Side-chain swaps in a minibinder against a putative mobilization protein

The target is a putative mobilization protein from Sphingobacterium.

Target sequence: MTDPINIRGRPAKDYPKRLRVVTIKLTESELEELNLMKTQSGMNRMQLIRKKIFASGEVTMVNVKEVLGELSRQGAELGRIGNNLNQLARHANVLAKQGKLHPHVAEELKKMLEEHAAIQKQLDITWRHLLRAIKK

Starting binder sequence: DEDEDEDEDEDEIEALLRRARRLRRRFLRALDRFEDFVERYAGENPGLRRLMRIAARLFARMGRAFAIILD

Structure prediction before any mutation:
């Protein structure tokens, strides 16, 4: 059964009724995790469960502690990406000096790596500012 | 609070997210240029192929970072 999408007018004012019940048993640690997600997201348990199971878009979890942890981890990841981009540019230069890569190809690759490094640097700065703004 | 509006922390976060979205667009355009580079030089030599694979992995990691921020 598929409800038609009413693009021309207002959507139906009612959403589908929830007519079925599912019962699950949780371990103590599963219940604690669910309650932590609820506290961190500000959603009730049923909203949270539905978002996790039926994410029709992206799953959105508003969780200050999890966001801060993920942001810190991504800061370290961004630093590693920047270092690896610099190492890769050096490898391209080595290949060109050895005659194994035409200088025009090495320069083109170097320019692309430098553009990505600039983007990484600005993302890293933005990420650090975001982390500080959220930690309040 | 002397340099910024204290009550505009949410506006600061939104501004940072807008900047990240602009950076994502720049990244995707740069990634398109990289894909063109790979097509032009596919099969050239093993050293270049290795560099292109490493670069592709790094760009995939960048894409995941953008997804975490913006998705």
């Amino acid at each position: 059964m598929t409800d038609p999408i009413n693009i021309r007018g207002r959507p139906a004012k009612d959403y589908p009724k929830r007519l079925r019940v599912v019962t699950i048993k949780l371990t103590e640690s599963e219940l604690e995790e669910l309650n932590l997600m609820k506290t961190q997201s500000g959603m009730n348990r049923m909203q949270l469960i539905r978002k996790k199971i039926f994410a029709s878009g992206e799953v959105t979890m508003v969780n200050v502690k999890e966001v801060l942890g993920e942001l810190s981890r991504q800061g370290a990841e961004l630093g590693r990406i920047g270092n690896n981009l610099n190492q890769l540019a050096r490898h391209a230069n080595v290949l060109a000096k050895q005659g194994k890569l035409h200088p025009h190809v090495a320069e083109e690759l170097k320019k692309m790596l430098e553009e990505h490094a600039a983007i990484q640097k600005q993302l890293d700065i933005t990420w650090r500012h975001l982390l500080r703004a959220i930690k309040k | 609070d002397e340099d910024e509006d204290e009550d505009e922390d949410e506006d600061e976060i939104e501004a940072l997210l807008r900047r990240a979205r602009r950076l994502r667009r720049r990244f995707l355009r740069a990634l398109d240029r990289f894909e063109d580079f790979v097509e032009r030089y596919a099969g050239e030599n093993p050293g270049l192929r290795r560099l292109m694979r490493i670069a592709a992995r790094l760009f995939a990691r960048m894409g995941r970072a953008f997804a975490i921020i913006l998705d």

All structures and outcomes here come from comparing computed models, and none is measured.

1. Checked in silico, Ala30Leu + Glu44Ala looks like an upgrade on the starting binder. Ala30, in the binder's first helix, only grazes the target, whereas leucine reaches far enough to rest against target Met112, Glu115 and His116. Position 44, in the same helix, has no lasting contact in either form. Better filling of space at position 30 is therefore the likelier cause, although the swaps are not tested apart. The double mutant becomes the parent sequence.

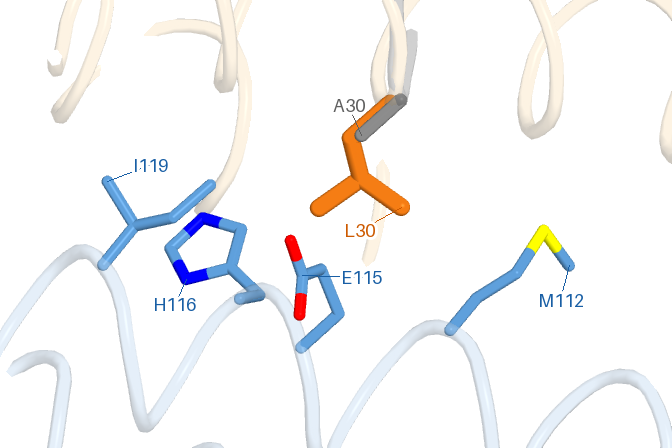
Ala30Leu beside target Met112, Glu115, His116 and Ile119, with the old side chain gray, the new one orange and target residues blue. Throughout, dashed lines are the polar contacts of just the one model drawn; a bond that most other predictions lack is treated as absent in the text.

2. Predicted binding after Leu23Val + Leu51Phe is far worse than that of the parent sequence. Valine at binder position 23 still meets target Gln122 and Leu123. Leu51, in the second helix, lies among target Leu88, His91, Ala92, Leu95 and Leu109, but phenylalanine retains only Leu88, and the binder shifts. The rigid ring may fit poorly where leucine nestles. Neither swap is kept.

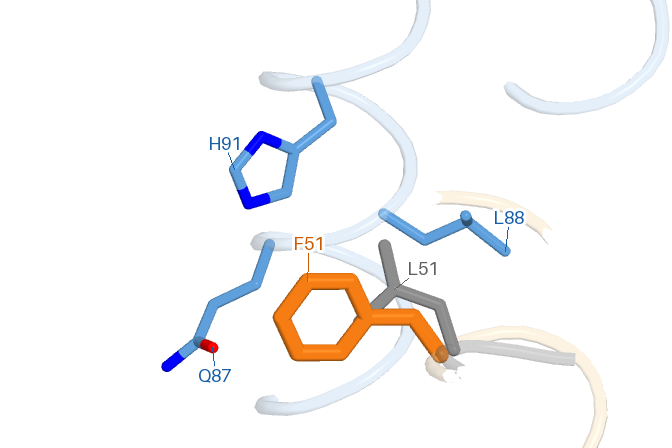
Leu51Phe near target Gln87, Leu88 and His91, with the old binder superimposed on the new pose.

3. In mutant Leu30Asn + Phe37Val, computed target binding is greatly diminished. The binder cannot be placed reliably, so its new contacts are unknown. In the parent sequence, Leu30 and Phe37 share target Met112, and Phe37 also covers target Val105, Glu108 and Leu109. A polar amide and a small valine plausibly remove too much nonpolar surface from this stretch. The parent sequence stands.

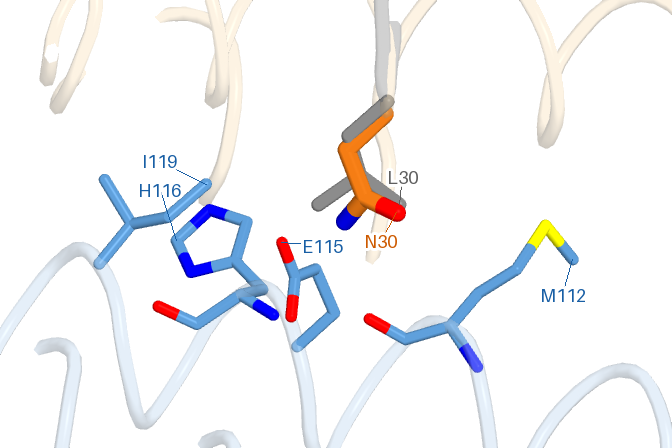
Leu30Asn, overlaid on the earlier pose, with target Met112, Glu115, His116 and Ile119.

4. The modelled interface after Ala55Thr is plausibly more stable. Alanine in the second helix merely brushes target Leu88 and Leu113. Threonine lies against target Asn84 and forms a hydrogen bond with it, a natural pairing of hydroxyl and amide. The binder also resettles, bringing its Ala20 to target Trp127 and its Phe27 to target Leu78, so the benefit may extend beyond the new bond. Thr55 joins the parent sequence.

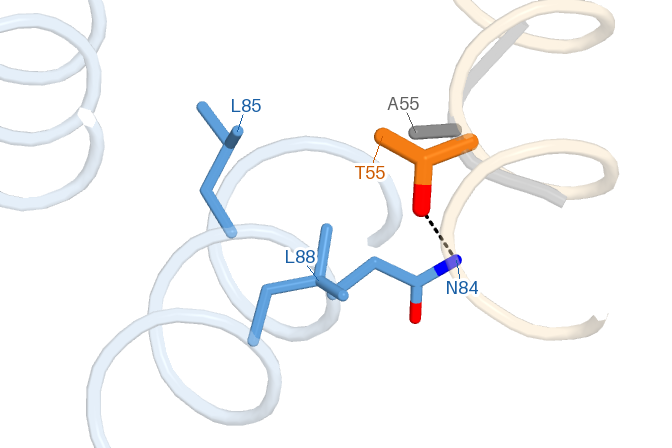
Ala55Thr with target Asn84, Leu85 and Leu88, the old binder superimposed on the new pose.

5. With Arg21Gly + Phe34Ile, the binder is predicted to hold the target much less tightly. No trustworthy arrangement of the complex emerges. Binder Phe34 normally sits against target Leu85, Leu88 and Met112, a nonpolar cluster that isoleucine may be too short to span. Binder Arg21 has no regular partner on the target, but glycine could loosen the first helix. Either swap could be responsible, and both are dropped.

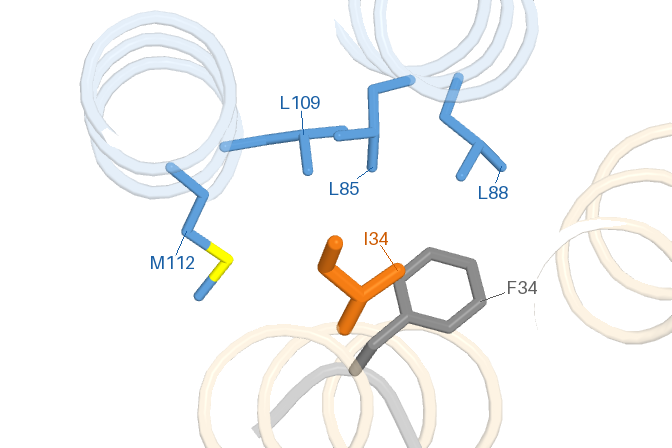
Phe34Ile with target Leu85, Leu88, Leu109 and Met112.

6. The Asp3Trp + Ile54His variant is expected to bind about as strongly as the parent sequence. Near the binder's amino terminus, tryptophan finds target Leu26, Leu34 and Met46, where aspartate has no consistent partner. His54, like the isoleucine it replaces, only skims target Asn84. Binder Ala20 loses target Trp127, which may offset the new patch. The parent sequence is unchanged.

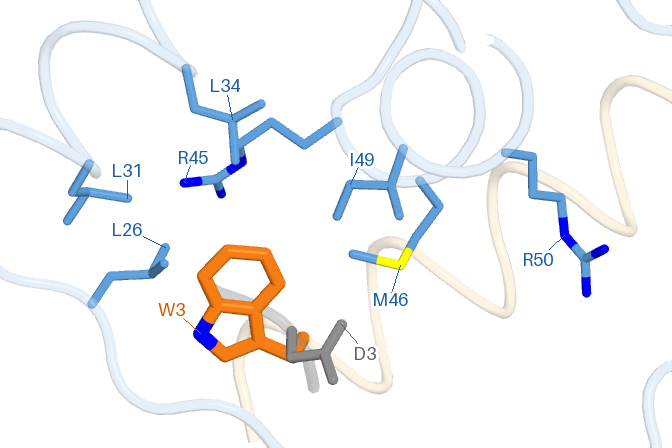
Asp3Trp among target residues including Leu26, Leu34 and Met46.

7. Checked in silico, Leu30Ala + Met62Ile looks like a severe downgrade. Ala30 gives up target Met112 and Glu115, keeping His116 and adding a backbone hydrogen bond to it. In the second helix, Met62 stretches across target Gln74, Glu77, Leu78 and Ile81, while isoleucine meets Ile81 and Gln120. The salt bridge from binder Arg26 to target Glu115 also disappears. The result agrees with a preference for leucine at position 30, though the branched Ile62 may contribute. Both swaps are discarded.

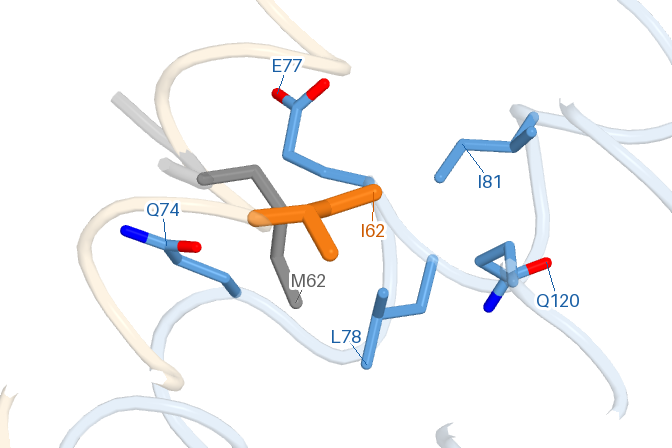
Met62Ile with target Gln74, Glu77, Leu78, Ile81 and Gln120.

8. Predicted binding after Phe34Trp is worse than that of the parent sequence. Tryptophan retains target Met112 but loses Leu85 and Leu88. The binder moves, and its Phe27 leaves target Leu78 and Ile81. This lone swap suggests that the cluster accommodates a phenyl ring better than the bulkier indole. Phe34 stays.

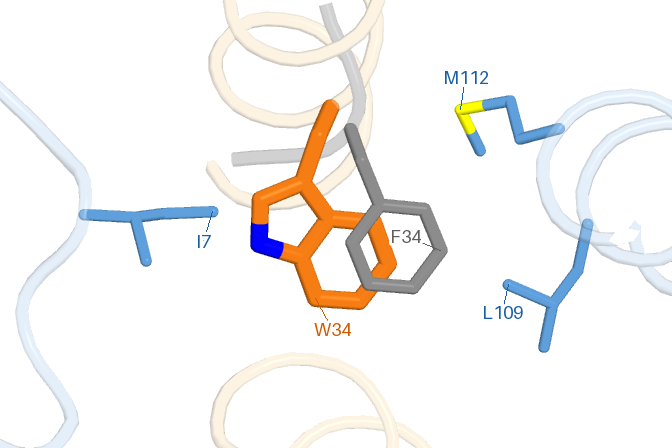
Phe34Trp with target Ile7, Leu109 and Met112, the old binder superimposed on the new pose.

9. In mutant Asn45Asp + Gly63Glu, computed target binding is enhanced. Asn45, in the loop between the binder's helices, hardly reaches target Leu101. Aspartate instead forms a hydrogen bond with target His91 and leans on target Leu95; its carboxylate is a good acceptor for a histidine NH. Binder position 63 has no persistent contact before or after, although replacing glycine could steady the second helix. Both effects may matter, and both swaps enter the parent sequence.

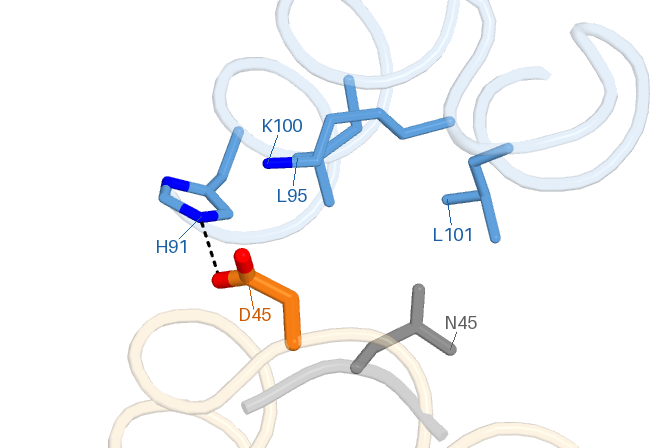
Asn45Asp with target His91, Leu95, Lys100 and Leu101.

10. The modelled interface after Asp9Gly + Leu16Ile is plausibly as stable as before. Glycine forfeits the salt bridge to target Lys136, and isoleucine keeps target His129 and Leu130 while losing Thr126. These lost contacts, early in the first helix, seem to count for little, perhaps because binder Glu12 also pairs with that lysine. Neither swap is adopted.

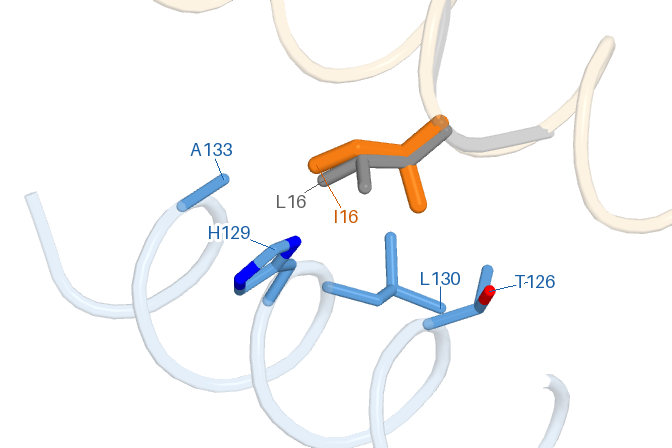
Leu16Ile with target Thr126, His129, Leu130 and Ala133, the old binder superimposed on the new pose.

11. With Leu58Gln + Ile69Val, the binder appears in the model to bind about as tightly. Gln58 preserves leucine's contacts with target Arg80 and Ile81 and forms a hydrogen bond with target Asn84, while binder Thr55 loses its own bond to that residue. Val69 keeps target Trp127 and exchanges Glu70 and Gln74 for Leu71. The trades along the second helix seem to balance, and the parent sequence is retained.

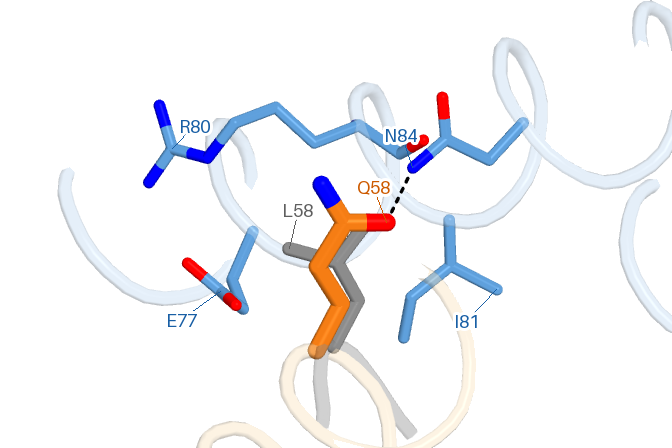
Leu58Gln with target Glu77, Arg80, Ile81 and Asn84.

12. The Glu12Leu + Phe66Met variant probably binds about as strongly, according to the prediction. Position 12 trades a salt bridge with target Lys136 for nonpolar contact with target Ala133. Met66 has only a glancing hold on target Leu123, where phenylalanine sits firmly, but binder Leu70 gains target Trp127. The gains may cancel the losses, and the swaps are not carried forward.

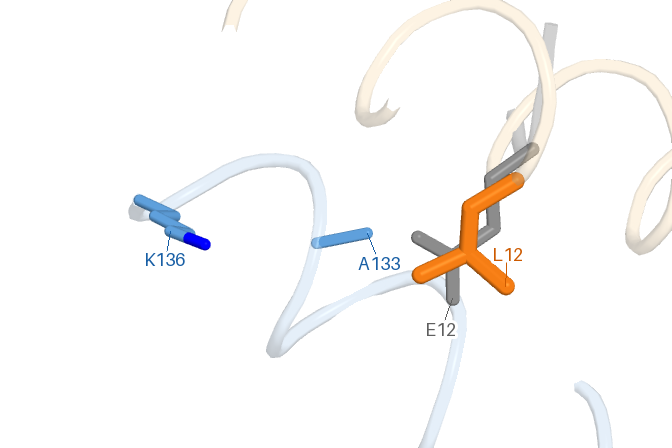
Glu12Leu with target Ala133 and Lys136.

13. Checked in silico, Met62Ala + Ile68Ala looks like a wash. Ala62 surrenders methionine's contacts with target Gln74, Leu78 and Ile81 but makes backbone hydrogen bonds to Gln74 and Glu77. Position 68 still touches target Glu70, and binder Phe66 gains target Trp127. A long side chain at 62 thus seems dispensable, so the drop in mutant 7 more likely reflects the missing Leu30, the shape of isoleucine, or both. The parent sequence stays.

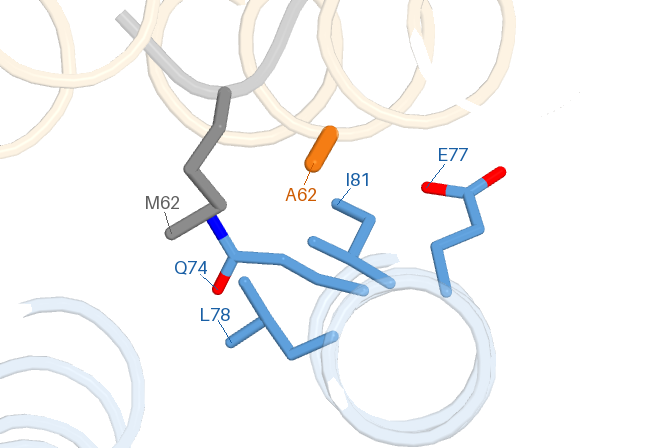
Met62Ala with target Gln74, Glu77, Leu78 and Ile81.

14. Predicted binding after Arg19Ser + Asp45Val is far worse than that of the parent sequence. Position 19 makes only faint contact with target Thr126 in either form. Valine in the loop cannot supply the hydrogen bond to target His91 and also leaves target Leu95. The binder is displaced and loses its salt bridges to target Lys136. The loop swap is the likelier cause, though it is not isolated, and both are rejected.

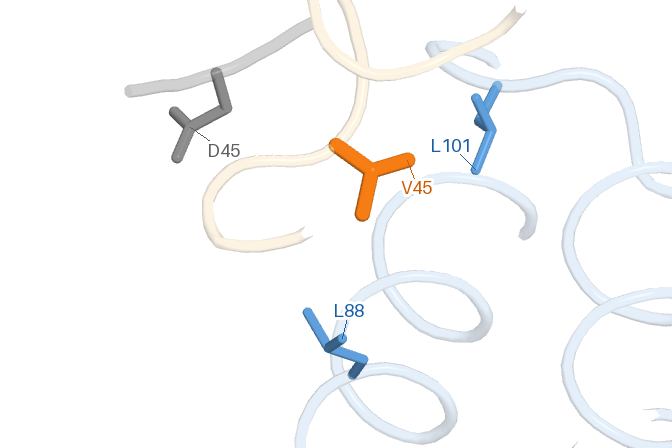
Asp45Val with target Leu88 and Leu101, the old binder superimposed on the new pose.

15. In mutant Ile68Val, computed target binding is essentially preserved. Both side chains, near the end of the second helix, rest on target Glu70, so the extra carbon of isoleucine appears to add little. This agrees with the tolerance of alanine in mutant 13. The parent sequence keeps Ile68.

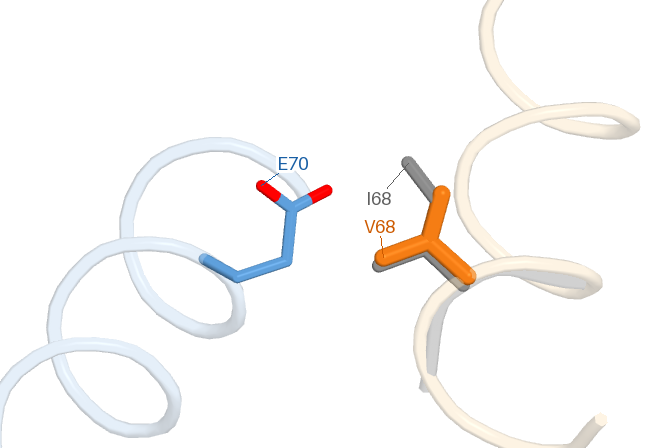
Ile68Val with target Glu70, the old binder superimposed on the new pose.

16. The modelled interface after Phe37Trp + Arg61Ile is plausibly much less stable. Trp37 keeps all of phenylalanine's partners and adds hydrogen bonds to target Glu108 and the backbone of target Val105. Ile61 touches target Gln74 and Glu77 but cannot reproduce arginine's salt bridge to the latter. The binder shifts, and its Asp9, Ile13 and Ala20 lose contacts with target Lys136, Leu130 and Trp127, respectively. Either the larger ring or the missing charge could drive that movement, and neither swap is kept.

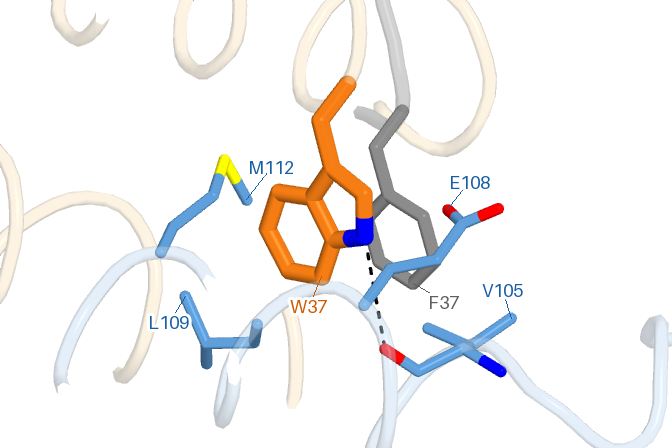
Phe37Trp with target Val105, Glu108, Leu109 and Met112.

The best design is mutant 9, which carries Ala30Leu + Glu44Ala + Asn45Asp + Ala55Thr + Gly63Glu. Its interface is modelled with confidence, and it is predicted to bind far better than the starting binder.

Final binder sequence: DEDEDEDEDEDEIEALLRRARRLRRRFLRLLDRFEDFVERYAGADPGLRRLMRITARLFARMERAFAIILD

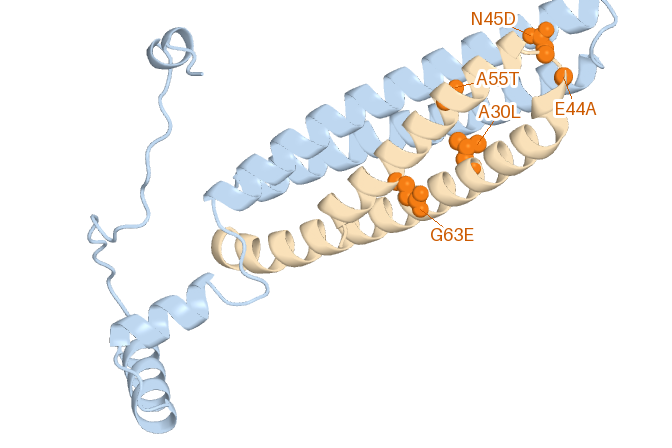
The whole final complex, with the target pale blue, the binder pale orange and side chains that differ from the start as orange spheres.

The predictions favor a binder whose two helices present well-fitted nonpolar side chains to the target's helices. On the first helix, Leu30, Phe34 and Phe37 gather around target Met112, while Phe27 meets target Leu78 and Ile81. On the second, Leu51 lies against target Leu88. Polar groups are favored where they have a partner: binder Thr55 with target Asn84, binder Asp45 with target His91, and possibly binder Arg61 with target Glu77. Of these preferences, only Thr55 and Phe34 rest on single swaps.

The models tolerate the replacements tried at binder positions 3, 9, 12, 16, 54, 58, 66, 68 and 69, and alanine at 62, without clear gain. They disfavor tryptophan at 34 and, less certainly because the swaps come in pairs, small or polar residues at 30, departures from phenylalanine at 34 or 37, a bulky ring at 51, and nonpolar residues at 45 or 61. Added local contacts are not enough in these predictions when the rest of the binder loses its fit.